Interface mutations in a minibinder against a DUF1878 family protein

The target was a DUF1878 family protein from Bacillaceae.

Target sequence: MGTDRNETINFHLHLLLKIKEIDQYPFTKLIIEKELTQEEYRNLMQWTDCIHQEFLAQTEEGFLDVTPLLIKFVGMLHYKLEPKQTIEALKKEGYYPSLMEAFLKLPVLRNT

Starting binder sequence: MSLSELLKEVIEEYIKDFEEAFYKEWRKRGKGFSEEEAKKMQSEYFEKIKNLSSEKLAFIKGYFALKGEQFHYLVKKIEELLEKRR

The predicted pose of the binder on its target:
């Protein structure tokens, strides 16, 4: 009974993913496709905000080093989420665009 | 300790030797370096690092996730450990 309802909800979600408007929301689409739980989503957003605060602090101090921030971000990322795809998706949906752009400028991501 | 200093420490103490050994085997054996052998090397490395702090393990995970899919097994093992610690 509970399994059948979950399968039906999952089917309906996949139908919604086929609607072209979802392509304007690639991070939302990624969360749904990879089936992140609400707790996993909250954790992702919380420590991304923490990394963003450190990015702002380093920028204010005039000594920004983005590489450790990226490595930490990827280390906290759920392993199902591909790093470059996730960063691009966050940027496109407007989450921390300066931080995400700084990440995408690093050579390690340009080659992936 | 700054994130830059922590990253340097983690690379020098916990990453450098394993990464060199892994790529040495990969370059030496090419197609003969099986997925099972890669997985074995990663498993042995994981056993050596599993008692590190969650902060250091997160850096190791991020480092290898950015290197590529050849380290997927290790990345997954570290993720599973970090999930248990939460």
């Amino acid at each position: 009974m509970g399994t059948d309802r979950n399968e039906t909800i999952n089917f309906h979600l996949h139908l919604l993913l086929k609607i072209k408007e979802i392509d304007q929301y690639p991070f939302t689409k990624l969360i749904i496709e990879k089936e992140l739980t609400q707790e996993e989503y909250r954790n992702l957003m919380q420590w991304t905000d923490c990394i963003h605060q450190e990015f702002l602090a380093q920028t204010e101090e005039g000594f920004l080093d983005v590489t450790p921030l990226l490595i930490k971000f990827v280390g906290m990322l759920h392993y199902k989420l591909e790093p470059k795809q996730t960063i691009e998706a966050l940027k496109k949906e407007g989450y921390y665009p300066s931080l995400m752009e700084a990440f995408l400028k690093l050579p390690v991501l340009r080659n992936t | 300790m700054s994130l830059s200093e922590l990253l340097k420490e983690v690379i020098e103490e916990y990453i450098k030797d394993f990464e060199e050994a892994f790529y040495k085997e990969w370059r030496k054996r090419g197609k003969g370096f099986s997925e099972e052998e890669a997985k074995k090397m990663q498993s042995e490395y994981f056993e050596k690092i599993k008692n590190l702090s969650s902060e250091k393990l997160a850096f190791i995970k991020g480092y290898f996730a950015l290197k590529g899919e050849q380290f997927h097994y290790l990345v997954k093992k570290i993720e599973e450990l970090l999930e248990k610690r939460r």

All structures and effects on binding described here were computational predictions, not measurements.

With Leu3Ile and Lys61Arg in the binder, predicted binding suffered severely. In the parent, here the starting design, Leu3 of helix 1 rested against target Glu54, while Lys61 of helix 3 lay over target Gly75 and hydrogen-bonded to the backbone of Gly75 and Leu77. The mutant could not be placed reliably on the target, and the two effects could not be separated.

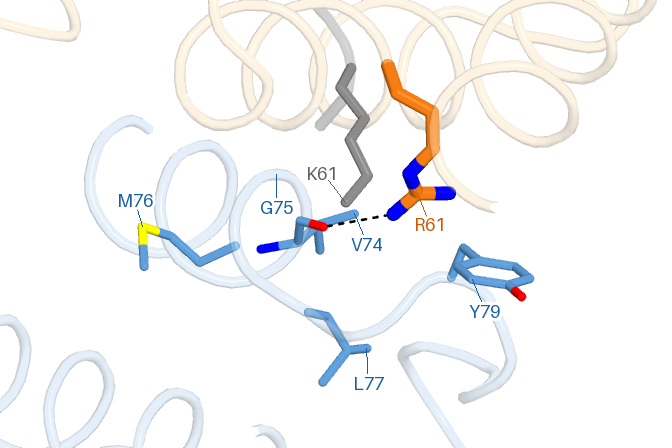
Lys61Arg near target Gly75 and Leu77, with the old side chain in gray, the new one in orange and target residues in blue. Throughout, dashed lines are the polar contacts of just the one model drawn; a bond that most other predictions lack is treated as absent in the text.

Introducing Gly62Ser and Leu82Phe into the binder sharply lowered its predicted affinity. Gly62 in helix 3 had grazed target Ile71, Val74 and Gly75, and Leu82 in helix 4 had just reached the same Gly75. No dependable complex emerged. Both mutations added bulk, which may have crowded a close approach to the target helix.

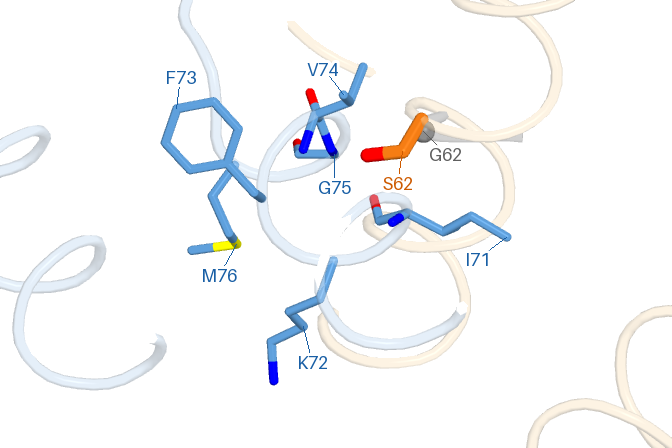
Gly62Ser, laid onto the parent's pose, beside target Ile71, Val74 and Gly75.

The computed outcome of Phe59Ser with Glu79Leu was a loss of binding. In helix 3, Phe59 had covered target Pro68, Ile71 and Lys72, whereas serine only brushed Ile71. In helix 4, Leu79 met target Tyr79 as the glutamate had. Reduced nonpolar packing was a plausible cause, despite a new hydrogen bond from binder Lys61 to the backbone of target Val74.

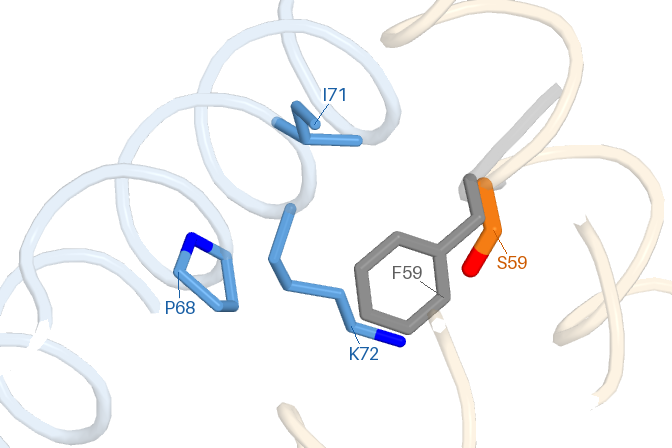
Phe59Ser with target Pro68, Ile71 and Lys72.

Ala58Ser and Gly62Ala, both in binder helix 3, were predicted to disfavor binding strongly. Ala58 had lightly touched target Ile71, Gly75 and Met76, one turn from binder Gly62. Although each mutation added just one heavy atom, no convincing bound arrangement remained, suggesting that this face was sensitive to added volume or polarity.

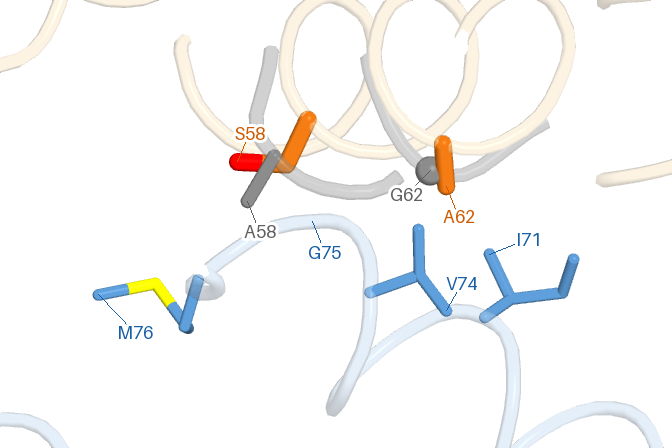
Gly62Ala and Ala58Ser with target Ile71, Val74, Gly75 and Met76.

Modelled binding with Lys61Phe and Gly62Arg worsened greatly, and the binder's position became uncertain. A phenyl ring cannot donate the hydrogen bonds that lysine offered to target Gly75 and Leu77, and arginine put a long, charged side chain where there had been none. Either change might have been enough.

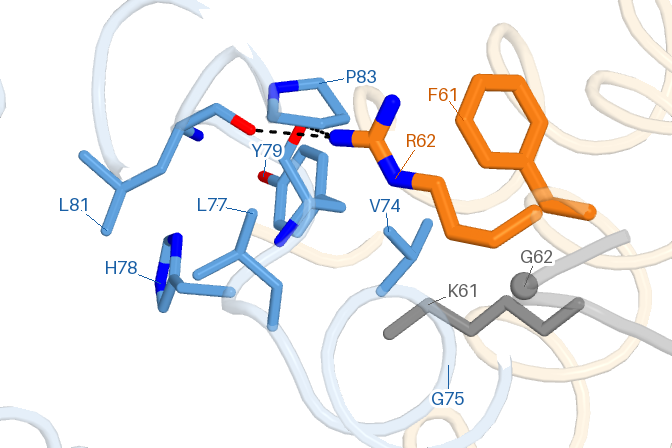
Gly62Arg and Lys61Phe with target Val74, Gly75, Leu77 and Tyr79.

With Lys61Gln alone, predicted binding suffered heavily, and no reliable complex was obtained. Glutamine can form hydrogen bonds but is shorter than lysine and uncharged. The backbone of target Gly75 and Leu77, where a helix gives way to a loop, therefore appeared to prefer an ammonium group on a long, flexible chain.

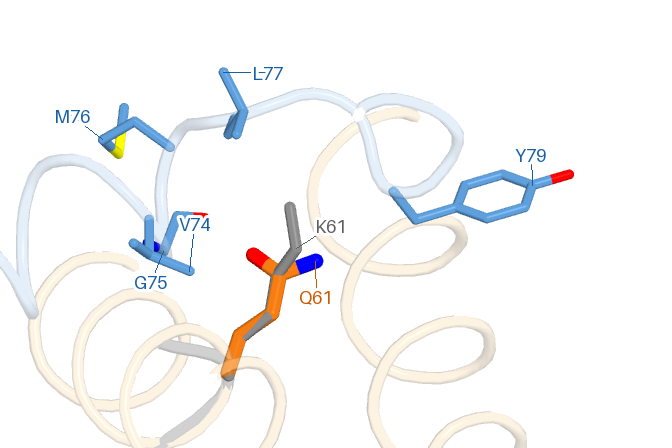
Lys61Gln, laid onto the parent's pose, near target Gly75 and Leu77.

Introducing Leu66Ala and Glu79Asn greatly reduced the expected affinity and left the binder without a well-defined placement. Leu66 in helix 3 had nestled among target Leu70, Ile71, Val74 and Val108. Alanine would probably leave much of this hydrophobic patch uncovered, although the accompanying change beside target Tyr79 may also have contributed.

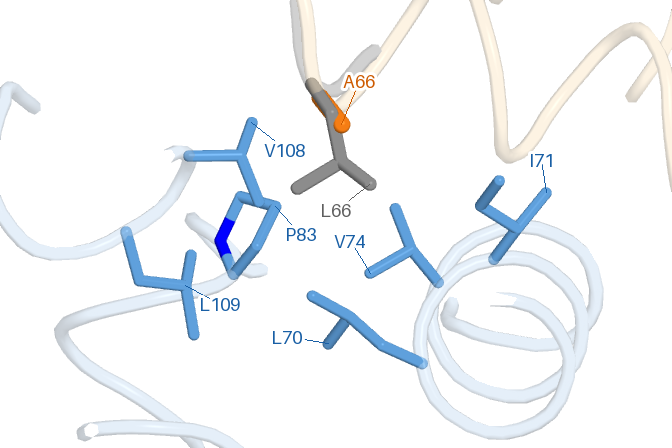
Leu66Ala, laid onto the parent's pose, with target Leu70, Ile71, Val74 and Val108.

The computed outcome of Ser54Asn with Phe59Leu was a large improvement in binding, and this mutant became the parent. Position 54 in helix 3 made no lasting target contact in either form. Leu59 kept only target Lys72 of the ring's former partners, but binder Leu3 gained packing against target Pro68 and Leu69. The smaller, still nonpolar leucine may have let helix 1 settle differently, though neither mutation was tested alone.

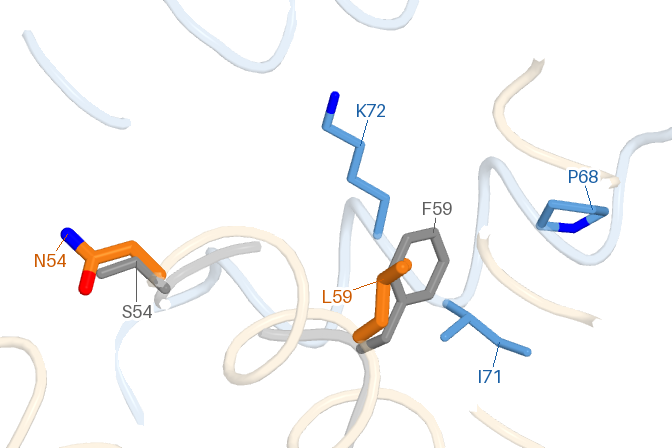
Phe59Leu and Ser54Asn with target Pro68, Ile71 and Lys72.

Leu3Tyr and Gly62Ser within the binding region strongly disfavored predicted binding. Leu3 of the new parent lay against target Pro68, Leu69 and Lys72, but the mutant gave no trustworthy complex for comparison. This echoed the earlier mutant containing Gly62Ser, without excluding a cost from the tyrosine.

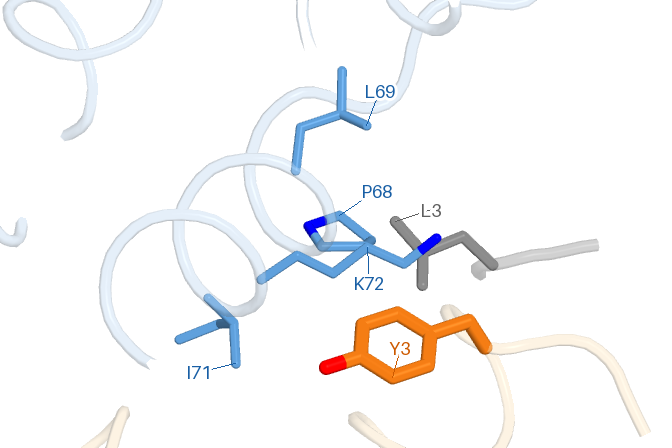
Leu3Tyr with target Pro68, Leu69 and Lys72.

Binding with Ser4Leu and Ala58Asn was predicted to worsen greatly. In helix 1, Leu4 exchanged the serine's hydrogen bond to target Asp65 for contact with target Pro68. Asn58 pressed against target Gly75 and Met76 and hydrogen-bonded to the backbone of Lys72 and Met76. The lost serine bond, or the cost of burying a polar amide, may have outweighed these additions.

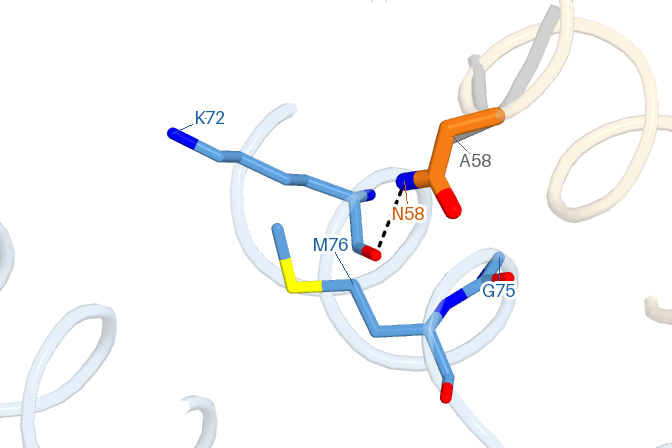
Ala58Asn with target Lys72, Gly75 and Met76.

In the case of Leu3Tyr with Lys76Trp, modelled binding suffered. Tyr3 retained target Leu69 and Lys72 but traded Pro68 for Glu54, while Trp76 in helix 4 leaned on target Tyr79 just as lysine had. Tyrosine at position 3 was thus compatible with a defined complex, though perhaps a poorer fit than leucine.

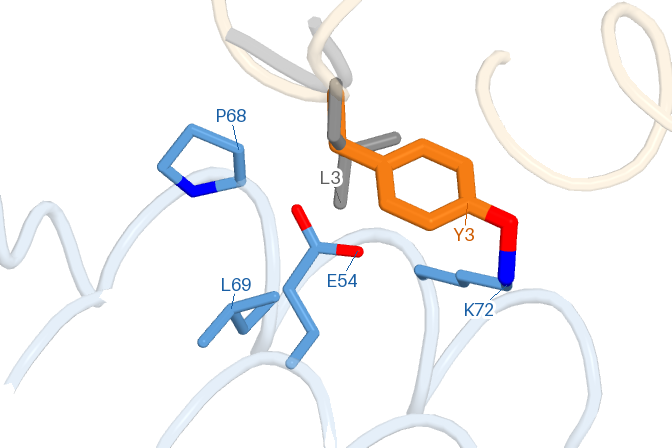
Leu3Tyr with target Glu54, Pro68, Leu69 and Lys72.

Introducing Leu3Phe and Ala65Glu lowered the computed affinity by a wide margin. Phe3 likewise left target Pro68, reaching Ile51 and Glu54 instead. In helix 3, Glu65 packed against target Val74, which alanine had only skimmed, and binder Lys61 gained a hydrogen bond to that valine's backbone. A carboxylate against a nonpolar side chain, or an oversized ring at position 3, could have cost more than the new contacts returned.

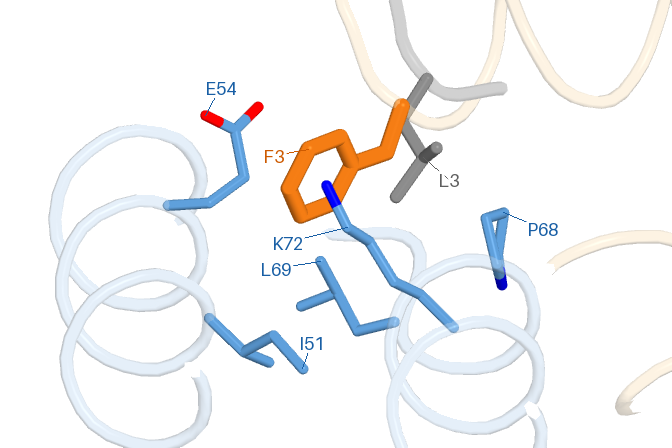
Leu3Phe with target Ile51, Glu54, Pro68, Leu69 and Lys72.

The predicted result of Leu3Tyr with Leu66Trp was a large loss of binding, with no credible bound arrangement. Both leucines had occupied largely nonpolar sites, around target Leu69 and Leu70 respectively. The aromatic replacements were possibly too bulky, but their shares in the loss were unresolved.

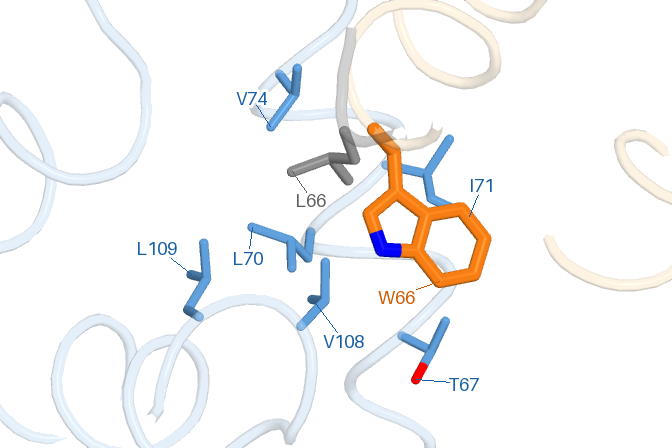
Leu66Trp with target Leu70, Ile71, Val74 and Val108.

Leu66Phe on its own strongly disfavored modelled binding. The ring still met target Leu70, Val74 and Val108, but target Ile71 lost contact with both this position and binder Tyr63. Hydrophobicity alone seemed insufficient for this patch, which apparently suited the size and branched shape of leucine.

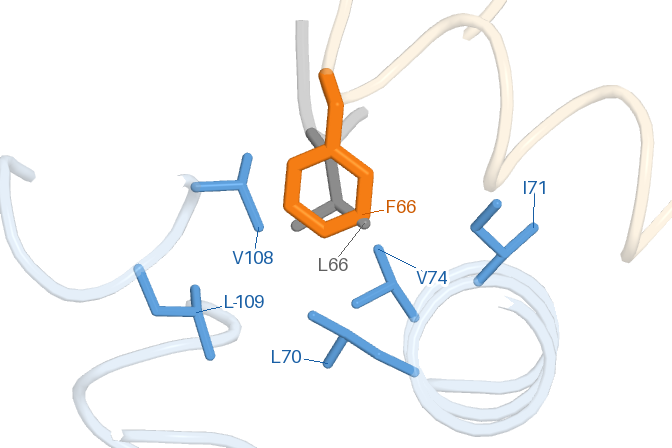
Leu66Phe with target Leu70, Ile71, Val74 and Val108.

Expected binding with Ser4Gln and Lys61His worsened drastically, and the binder could not be positioned with confidence. Both original residues had supplied hydrogen bonds, Ser4 to target Asp65 and Lys61 to the target backbone. The replacements were also polar, but their different lengths may have prevented the same geometry.

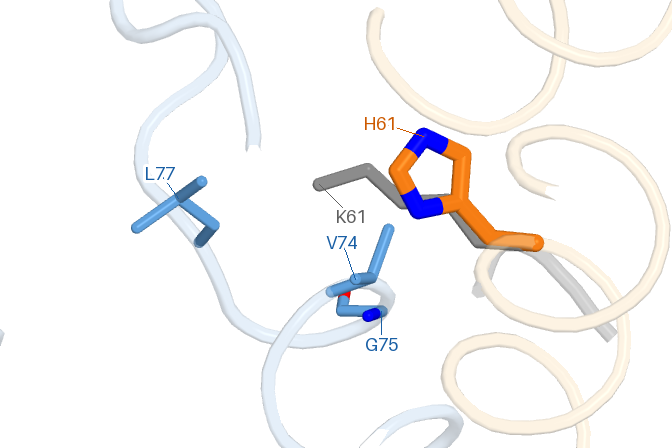
Lys61His with target Val74, Gly75 and Leu77.

With Ala58Ile, predicted binding improved, and the mutation was carried forward. Where alanine had made only glancing contact, isoleucine packed against target Lys72, Gly75 and Met76. It probably filled spare room at the interface without burying a polar group, as asparagine may have done against the same residues.

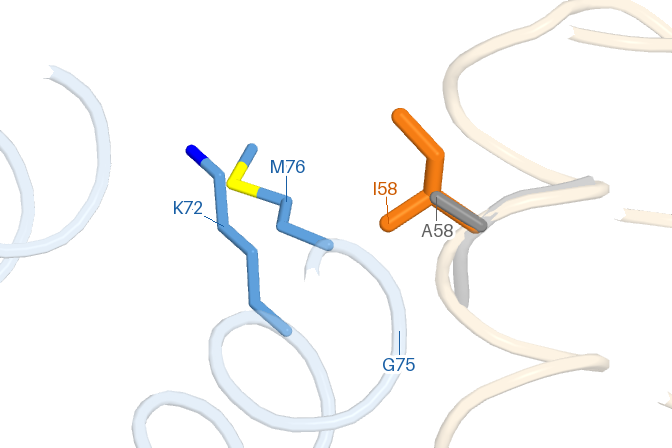
Ala58Ile with target Lys72, Gly75 and Met76.

Introducing Glu79His and Arg86Gln raised the predicted affinity, and both were retained in the parent. His79 kept the glutamate's packing against target His78 and Tyr79 but lost its hydrogen bond to the Tyr79 backbone, and binder Tyr63 lost contact with target Ile71. Position 86, at the binder's end, had no persistent target contact before or after. The contacts did not explain this gain.

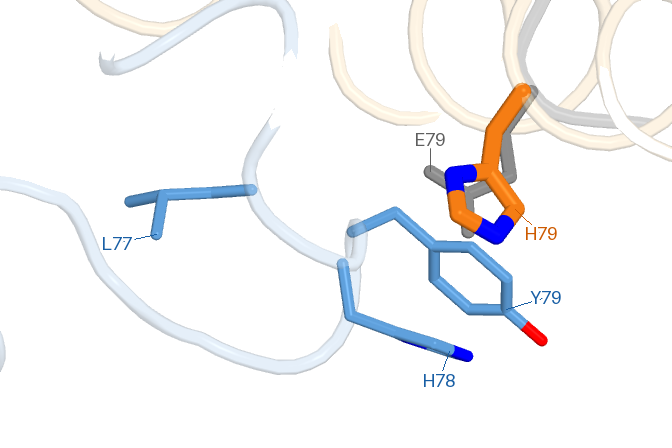
Glu79His with target Leu77, His78 and Tyr79.

The modelled outcome of Gly62Leu was a severe loss of binding. Leucine reached target Val74, Pro83 and Val108, and the binder shifted. Its Leu3 left target Pro68, Leu69 and Lys72 for Thr67 and Val108, while its Ile58 picked up target Ile71. The original arrangement apparently had no room for a side chain at position 62, consistent with all the paired mutants that had replaced this glycine.

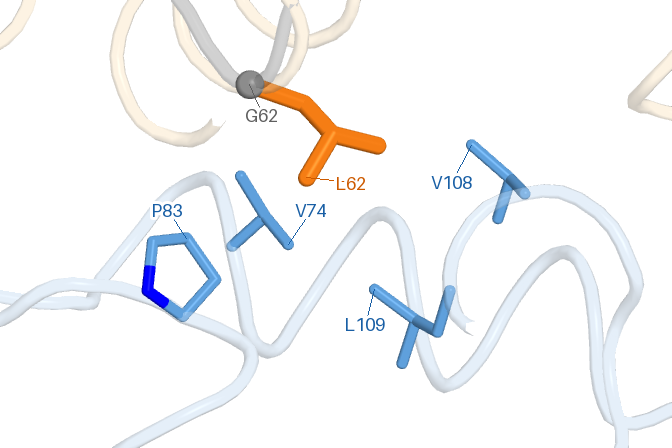
Gly62Leu, with the parent laid onto the new pose, near target Val74, Pro83 and Val108.

Ala65Gly and Lys76Glu together had a roughly neutral influence on predicted binding, and the parent was kept. Gly65 remained in marginal contact with target Val74 and Pro83, and Glu76 still lay against target Tyr79. Tolerance of the charge reversal suggested that this contact relied mainly on the side chain's carbon atoms.

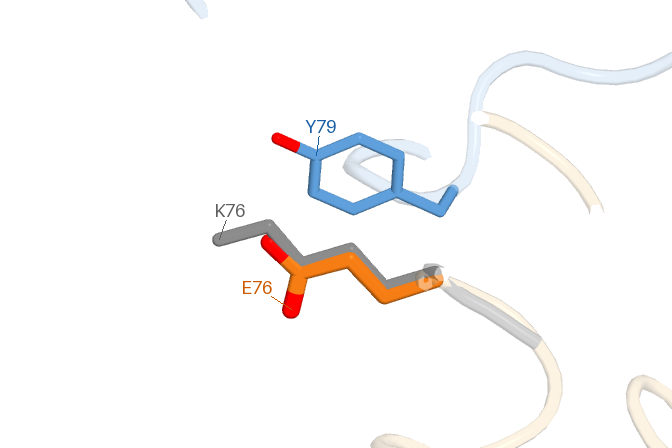
Lys76Glu with target Tyr79.

The best design carried Ser54Asn, Ala58Ile, Phe59Leu, Glu79His and Arg86Gln. It had a confidently modelled interface and was predicted to bind far better than the starting binder.

Final binder sequence: MSLSELLKEVIEEYIKDFEEAFYKEWRKRGKGFSEEEAKKMQSEYFEKIKNLSNEKLILIKGYFALKGEQFHYLVKKIHELLEKRQ

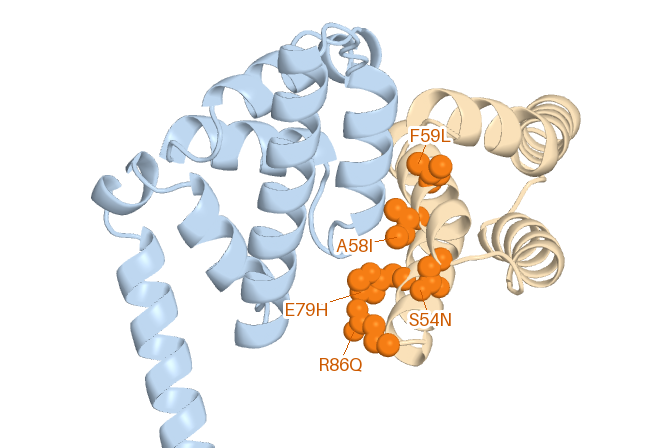
The whole final complex, with the target in pale blue, the binder in pale orange and side chains that differ from the start as orange spheres.

Overall, the predictions favored a binder that covered the target helix from Pro68 to Met76 with medium-sized aliphatic side chains. In helix 1, Leu3 met target Pro68, Leu69 and Lys72, and Leu7, which was never varied, met Pro68 and Ile71. In helix 3, Ile58 covered target Lys72, Gly75 and Met76, Leu59 adjoined Lys72, and Leu66 lay among Leu70, Ile71, Val74 and Pro83. Polar anchoring came from binder Lys61, bonded to the backbone of target Gly75 and Leu77, and from binder Ser4, bonded to target Asp65. Single mutations gave the firmest support to isoleucine at binder position 58, lysine at 61, glycine at 62 and leucine at 66. Helix 4, whose His72, Lys76 and His79 gathered around target Tyr79, appeared more tolerant at positions 76 and 79.

The predictions argued against adding a side chain at binder position 62, replacing Lys61, or placing an aromatic ring at 66. On the weaker evidence of paired mutations, they also disfavored aromatic residues at 3, longer side chains at 4, small polar ones at 58 or 59, glutamate at 65 and alanine at 66. Side chains of fitting size and polarity were favored over those that merely touched more of the target.